Substitutions in a nanobody designed against a Sphingomonas FkbM domain protein

The target is a methyltransferase FkbM domain-containing protein from Sphingomonas.

Target sequence: MLSQGADPATFHISENGDAQIRIETIDAFCAENGIERIDFLKIDTEGHDLEVLKGAVAMLDAGRVVAVQVEAGMNPENTFHIPFEALKAFLEDHGYRLFGFYDQVTEWPTKQPHLRRANPMFVSHEIFSKAR

Starting nanobody, numbered sequentially along the chain: QVQLVESGGGLVQAGGSLRLSCAASGSTILFFNMGWYRQAPGKQRELVAAISSGGSTNYADSVKGRFTLSRDNAKNTVYLQMNSLKPEDTAVYYCNVFGNREYWGQGTQVTVSS

This is the structural model for those sequences.
């Protein structure tokens, strides 16, 4: 959910005789609602986090999102979540740097000690560089 | 990715006016701070005018009172109105956006003859 500084909101609008469902990207939602800054964006879509990020590129590139947290798959057995490497590459290309990992979950389906999932948080390099 | 295309440059006599446009595509400019820079041959690129996402403007001393920068978010475009042009305003004019990432246009030539 969007905090002050906005979480993603998705609405689906069907035009073919079904109930209309409208899908809004983060960029579109922020433009429509006059939101010019997101202090913390948490994305929790179980496999769609990269698609959500792609809908926020204007906000990300403009430096309007201070911190973003995603839900990342941490090993090959986890096919539910986007691989950490893909999320990291995308966010670094848009000016973000890894701050830390949160909410770590081990590989419970096979009772093994390695990570299955974590929630990495990334921070805007530009915003925090200027804070020094 | 934001792509920026400048237009409206050309040849004009001193004292004349031109209006430069910077049309953006690929993303909205709504969230970006934007600027116009210029570069004369053999000189460094210099800031001419900047406009924040909120509409606040700032101008180089050499153009204050003569140039006006505005934005039209509905058209995804910024405009530089250049009045009382002087030969020393002759340069290639570049539009940019800046934030976490910086994007530049290819530039438009402005030539002011005496």
């Amino acid at each position: 959910m969007l905090s002050q500084g906005a979480d993603p909101a998705t609405f689906h609008i069907s035009e073919n005789g079904d109930a209309q469902i409208r899908i809004e990207t983060i960029d579109a939602f922020c433009a429509e609602n006059g939101i010019e800054r997101i202090d913390f964006l948490k994305i929790d879509t179980e496999g769609h986090d990269l698609e959500v990020l792609k809908g926020a590129v204007a906000m990300l590139d403009a430096g309007r999102v201070v911190a973003v947290q995603v839900e990342a798959g941490m090993n090959p057995e986890n096919t539910f979540h986007i691989p950490f490497e893909a999320l990291k590459a995308f966010l670094e290309d848009h000016g973000y740097r890894l701050f830390g990992f949160y909410d770590q979950v081990t590989e419970w389906p096979t009772k093994q000690p390695h990570l299955r999932r974590a929630n990495p948080m990334f921070v805007s390099h530009e915003i925090f560089s200027k804070a020094r | 990715q934001v792509q920026l295309v400048e237009s409206g440059g050309g040849l004009v006599q001193a004292g004349g006016s031109l209006r430069l446009s910077c049309a953006a595509s690929g993303s909205t400019i709504l969230f970006f701070n934007m600027g116009w820079y210029r570069q004369a041959p053999g000189k460094q690129r210099e800031l001419v005018a900047a406009i924040s996402s909120g509409g606040s403007t700032n101008y180089a001393d050499s153009v204050k009172g003569r140039f006006t920068l505005s934005r039209d978010n509905a058209k995804n475009t910024v405009y530089l109105q250049m009045n009382s042009l002087k030969p020393e305003d002759t340069a290639v004019y570049y539009c940019n956006v800046f934030g976490n990432r910086e994007y530049w246009g290819q530039g438009t030539q402005v030539t002011v003859s005496s």

All structures and outcomes here are computed, with each mutant's effect inferred from a prediction of the complex rather than measured.

The first mutant combines S53Y and G54T in CDR2 with F98W in CDR3. Ser53 hydrogen-bonds to target Arg64, while Gly54 and Phe98 have no stable contacts. The mutant comes out ahead in the prediction and becomes the running best. Tyr53 keeps the hydrogen bond and packs against target Glu36 and Arg64, Thr54 grazes Glu36, and Trp98 lies against target Arg132. Elsewhere, binder Phe31 gains packing on Arg64, and binder Asn96 and Glu102 form a hydrogen bond and a salt bridge, respectively, with Arg132. Binder Asn100 and Arg101 lose contacts with target Tyr96 and His94. Aromatic rings pack well against arginine, which may explain the gain, though no substitution is isolated.

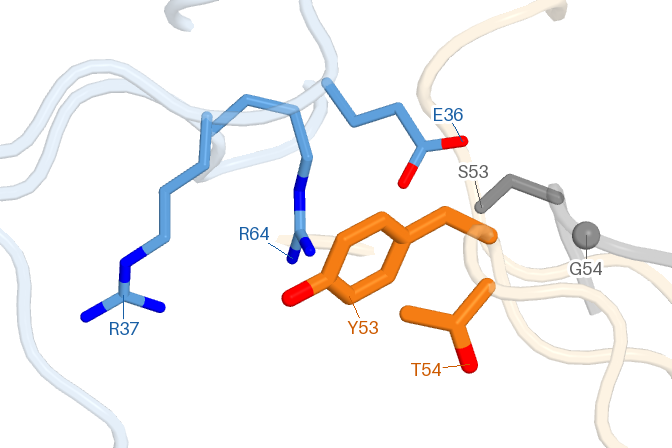
S53Y and G54T near target Glu36, Arg37 and Arg64, with old side chains gray, new ones orange and target residues blue. The close-ups each come from a single predicted structure, whose polar contacts are dashed; some don't hold up in repeat predictions, and the text doesn't count them.

R101Y replaces a CDR3 arginine that packs on target Asp61, shares a backbone hydrogen bond with it, and binds target Asp93 through a salt bridge and a hydrogen bond. Predicted affinity decreases sharply, and the model no longer places the nanobody reliably. The likely cause is the loss of positive charge beside these aspartates.

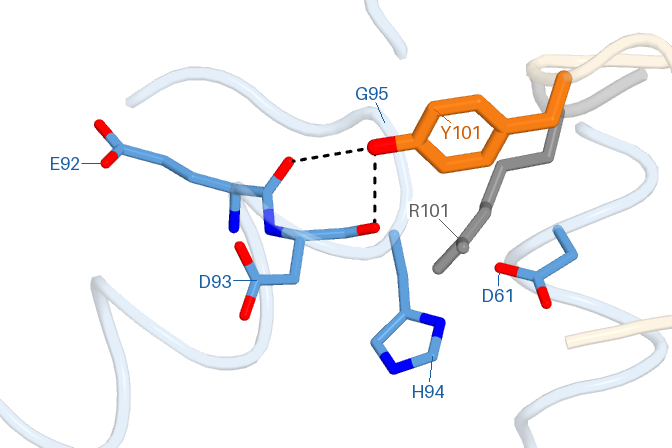
R101Y near target Asp61, Asp93 and His94.

The next mutant carries L30E, T54G and N100Y. In CDR1, Leu30 rests on target Ala31, while Thr54 only grazes Glu36. Asn100 fits against target Asp61, Gly63 and Gly95, hydrogen-bonding to Ser124 and the backbones of Leu60 and Asp61. This combination falls far behind in the prediction, with no dependable binding mode. A tyrosine may be too large for the polar niche of Asn100, although the other substitutions could contribute.

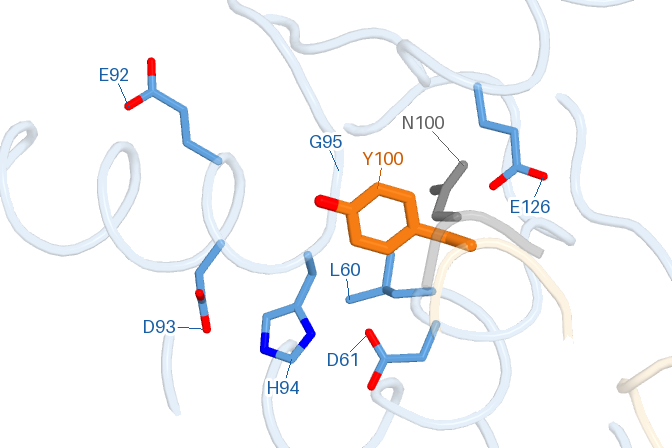
N100Y near target Leu60, Asp61, His94 and Gly95.

T28S, F32Y and W98L alter a threonine that brushes target Ala58, a phenylalanine packed on target Asp61 and Ala62, and the tryptophan against Arg132. Together they are predicted to impair binding severely, and the complex is left undefined. The added hydroxyl at position 32 or the lost ring at 98 could be responsible.

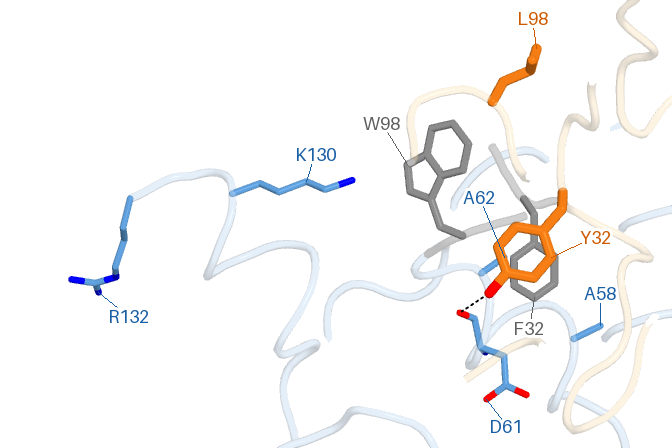
F32Y and W98L with target Asp61, Ala62 and Arg132.

F31Y is combined with R101Q and E102H. Phe31 nestles among target Cys30, Ala31, Ala58, Met59 and Arg64, and its backbone hydrogen-bonds to Arg64. Arg101 and Glu102 pair with target Asp93 and Arg132. Predicted affinity drops steeply, and no reliable arrangement emerges. Removing both charges while putting a hydroxyl into a largely nonpolar pocket offers several plausible causes.

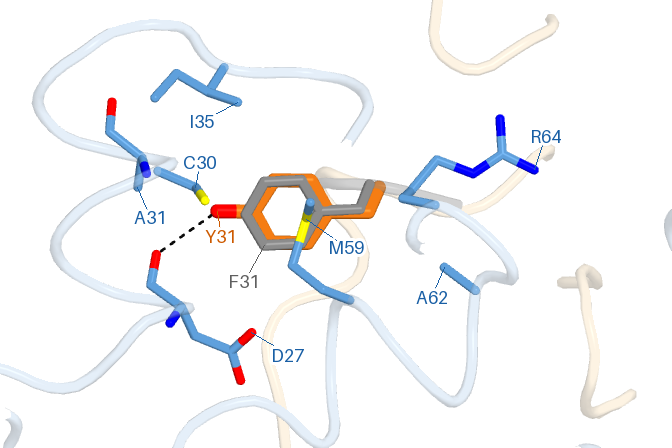
F31Y among target Cys30, Ala31, Met59 and Arg64.

W98K, G99R and R101Y all lie in CDR3, where Trp98 meets target Arg132, Gly99 skims Asp61 and Ala62, and Arg101 pairs with Asp93. The mutant comes out far behind in the prediction, its position on the target uncertain. R101Y was damaging alone and may suffice to explain this, so little is learned about the other two.

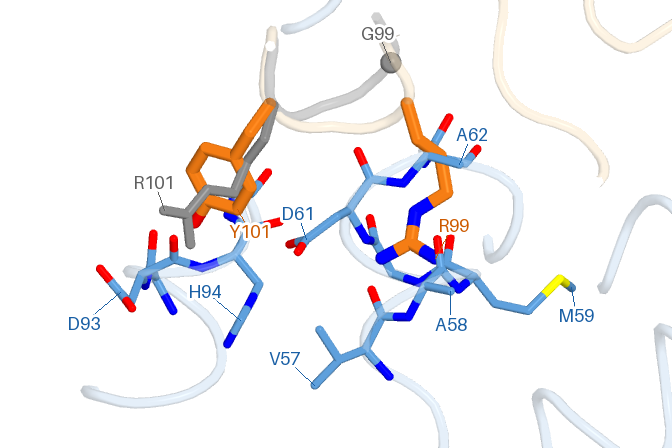
G99R and R101Y overlaid on the running best's pose, near target Asp61, Ala62 and Asp93.

S27Q lengthens a CDR1 serine that makes only glancing contact with target Ala58. Predicted affinity is essentially unchanged, and the substitution is not kept. Gln27 packs on Ala58 and hydrogen-bonds to target Asp61. These contacts may only offset the cost of ordering and desolvating a flexible polar side chain.

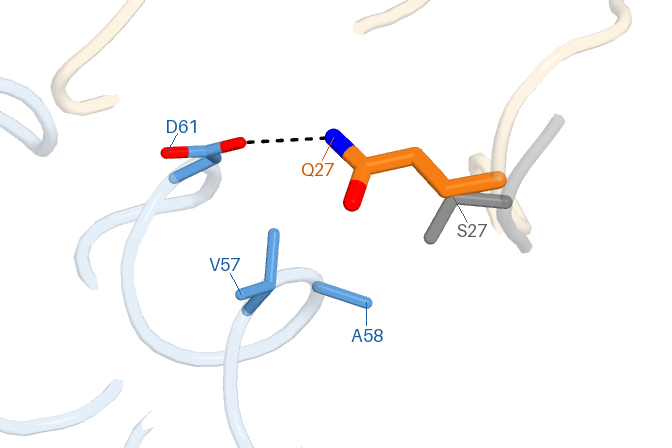
S27Q near target Val57, Ala58 and Asp61.

L30E, F31D and G99L change the leucine on target Ala31, the phenylalanine in the adjoining pocket and the glycine beside target Asp61 and Ala62. They are predicted to impair binding greatly, and the model settles on no convincing complex. Aspartate is a particularly poor chemical match for the nonpolar surroundings of position 31, though its effect cannot be separated.

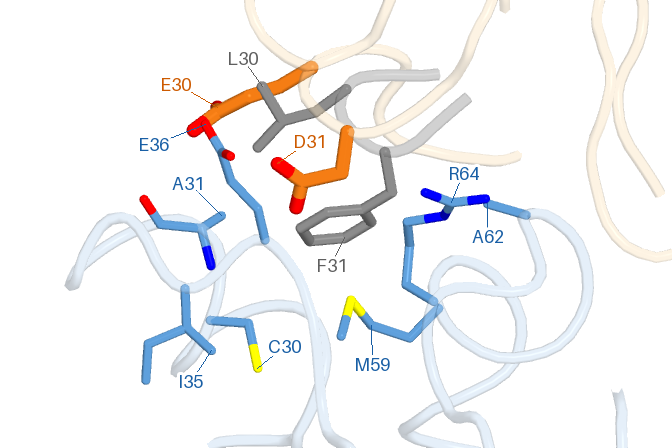
F31D and L30E overlaid on the running best's pose, near target Cys30, Ala31 and Met59.

F32L, N100S and Y103L each affect a neighbor of target Asp61. Phe32 packs on it, Tyr103 hydrogen-bonds to it, and Asn100 binds its backbone while also reaching Leu60 and Ser124. A large decrease in predicted affinity follows, without a trustworthy pose. Shrinking all three side chains probably loosens the fit around this part of the target.

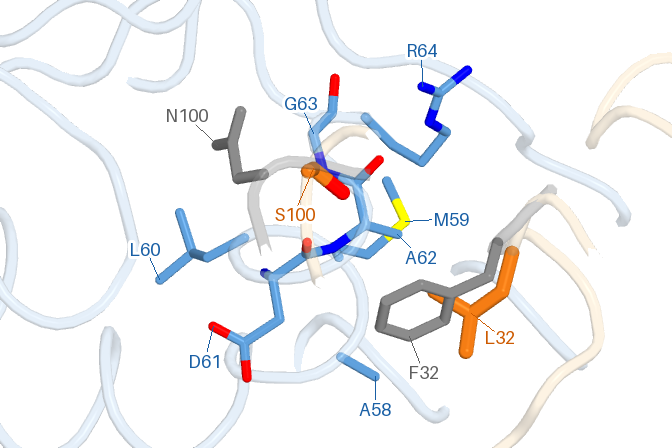
N100S and F32L overlaid on the running best's pose, near target Leu60, Asp61 and Ala62.

Another mutant joins F32N, Y53H and N96D. Phe32 covers target Asp61 and Ala62, Tyr53 engages Glu36 and Arg64, and binder Asn96 hydrogen-bonds to Arg132. The prediction puts it far behind and cannot dock it with confidence. Aspartate might suit Arg132, but any such benefit could be outweighed by reduced packing at positions 32 and 53.

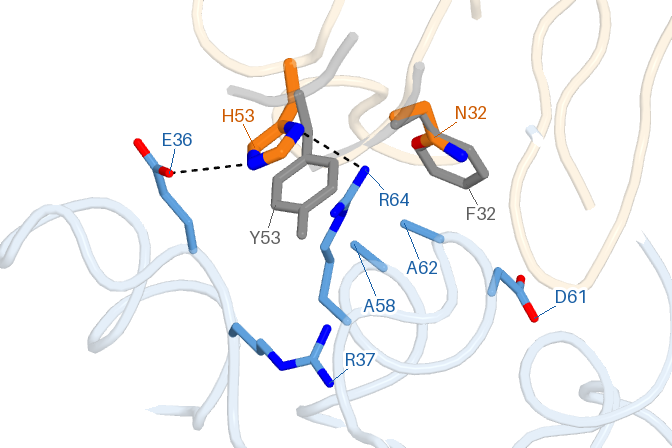
Y53H and F32N with target Glu36, Asp61, Ala62 and Arg64.

L30R replaces the CDR1 leucine resting on target Ala31. It is predicted to improve binding and is carried into the running best. Arg30 packs on the same alanine, so the contacts do not explain the gain. The position evidently accommodates a long, positively charged side chain.

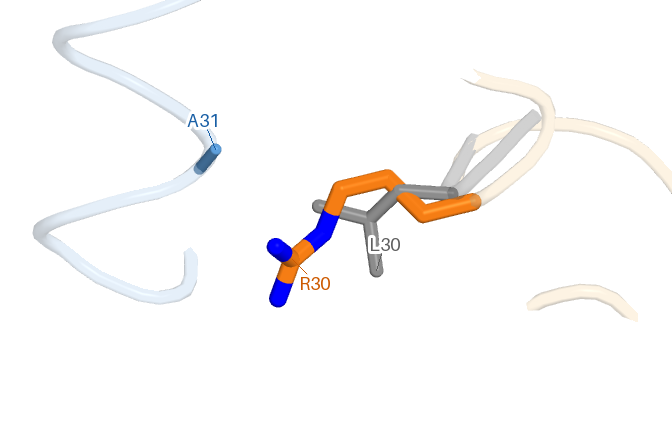
L30R beside target Ala31.

F31L, S52G and G99R alter the pocket-filling Phe31, a CDR2 serine without stable contacts, and Gly99, which now skims target Glu126 as well as Asp61 and Ala62. Predicted affinity decreases greatly, leaving the binding mode unresolved. Leucine may underfill the pocket, or arginine may crowd a place where glycine allows close approach.

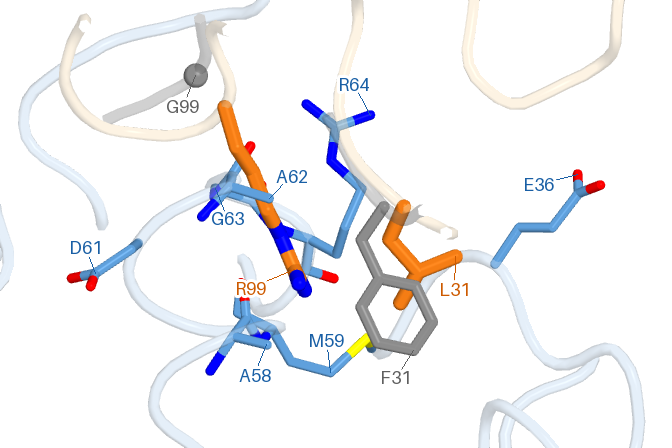
F31L and G99R overlaid on the running best's pose, near target Met59, Asp61, Ala62 and Arg64.

F32L, N33D and R101S come next. Phe32 lies on target Asp61 and Ala62, Asn33 has no persistent partner, and Arg101 now forms salt bridges with both Asp61 and Asp93. The mutant trails far behind in the prediction and has no well-defined placement. As with the other replacements of Arg101, lost charge pairing is a likely contributor.

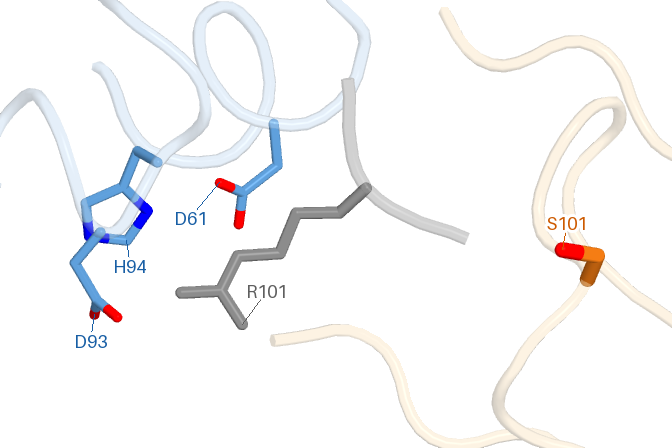
R101S overlaid on the running best's pose, near target Asp61, Asp93 and His94.

F31Y and F32Y add hydroxyls to the rings that pack around target Met59 and Ala62, while Y53S removes the ring against target Glu36 and Arg64. The set is predicted to impair binding strongly, and no credible complex forms. Serine was compatible with the starting pose, which casts suspicion on the tyrosines without isolating either.

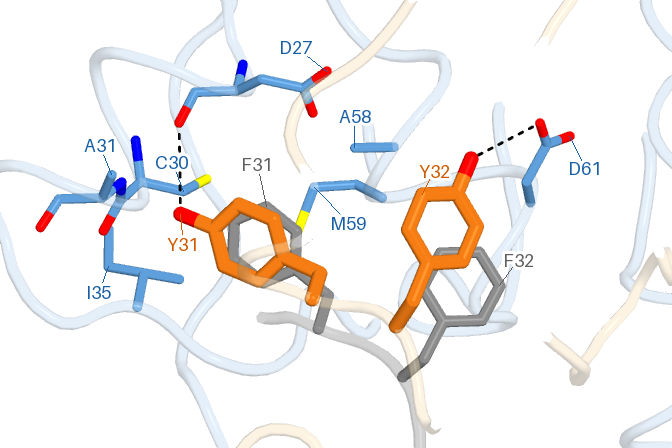
F31Y and F32Y near target Cys30, Ala31, Met59 and Asp61.

N33H and S52A change residues without lasting contacts. They accompany N100G, at the asparagine whose hydrogen bonds now include the backbone of target Glu126 alongside Leu60, Asp61 and Ser124. Predicted affinity falls steeply, and the nanobody's orientation becomes uncertain. Deleting the amide that supports much of this network is the simplest explanation.

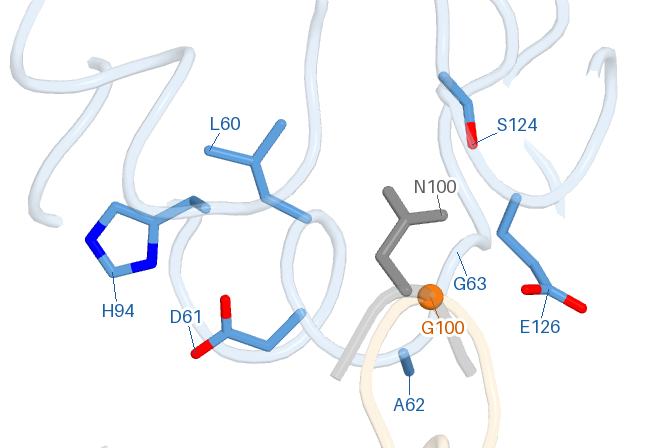
N100G near target Leu60, Asp61, Ser124 and Glu126.

F32M, Y53S and T54G exchange the ring on target Asp61 and Ala62 for methionine and return the CDR2 residues near Glu36 and Arg64 to their starting identities. This mutant comes out far behind in the prediction, lacking a reliable pose. A flexible methionine may reproduce the ring's packing poorly, with the CDR2 reversions possibly adding to the loss.

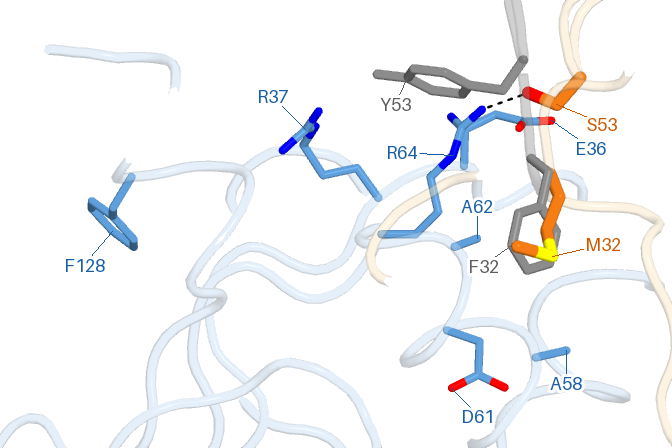
Y53S and F32M with target Glu36, Asp61, Ala62 and Arg64.

T28V, N58D and Y103F modify residues that only brush target Ala58, Arg132 and Asp61, respectively. Predicted affinity increases, and all three are kept. Val28 packs on Ala58, Phe103 packs on Asp61, and binder Asp58 grazes target Ala131. Binder Arg30 stops packing on Ala31, while Asn100 and Arg101 lose their hydrogen bonds to the backbones of target Glu126 and Asp93. Trading hydroxyl-bearing side chains for closer nonpolar contact may account for the gain, though the individual contributions are unknown.

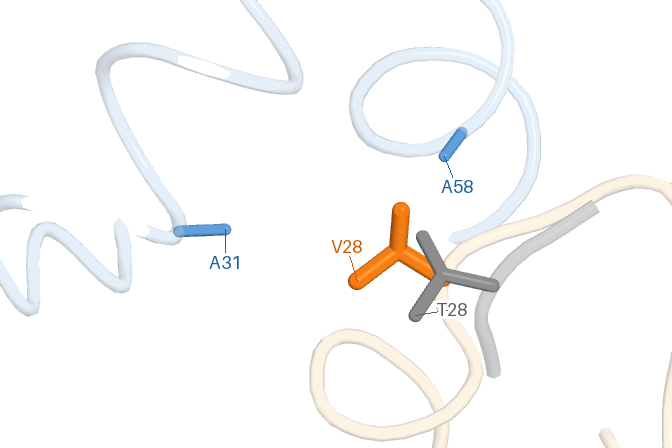
T28V near target Ala31 and Ala58.

This mutant is the best overall, carrying T28V, L30R, S53Y, G54T, N58D, F98W and Y103F. It comes out far ahead of the starting design in the prediction, although its modelled interface is only moderately certain.

Final nanobody: QVQLVESGGGLVQAGGSLRLSCAASGSVIRFFNMGWYRQAPGKQRELVAAISYTGSTDYADSVKGRFTLSRDNAKNTVYLQMNSLKPEDTAVYYCNVWGNREFWGQGTQVTVSS

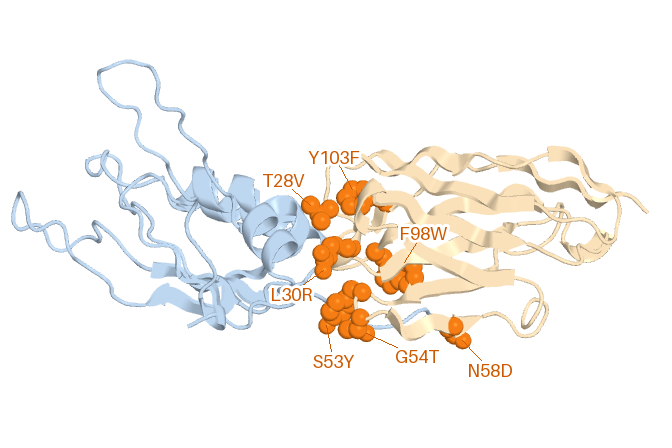
The final complex, with the target pale blue, the binder pale orange and side chains that differ from the start as orange spheres.

The predictions favor a binder that surrounds the target's helical stretch from Ala58 to Ala62. Phe31 fills the pocket beside target Cys30, Ala31 and Met59, Phe32 covers Asp61 and Ala62, and Asn100 supplies a compact amide for Ser124 and nearby backbone. Position 101 favors arginine near target Asp61 and Asp93, and its salt bridge in the final model is to Asp61.

Around this core, the favored design has nonpolar Val28 and Phe103 on target Ala58 and Asp61, Arg30 hydrogen-bonded to the backbone of Ala31, Tyr53 against Glu36 and Arg64, and Glu102 paired with Arg132. Extra polar contact from position 27 brings no predicted benefit. The predictions argue against removing the charge at 101, altering the rings at 31 and 32, resizing Asn100 or enlarging Gly99. Only the first of these warnings is supported by a single substitution, and the others rest on mutants with several changes.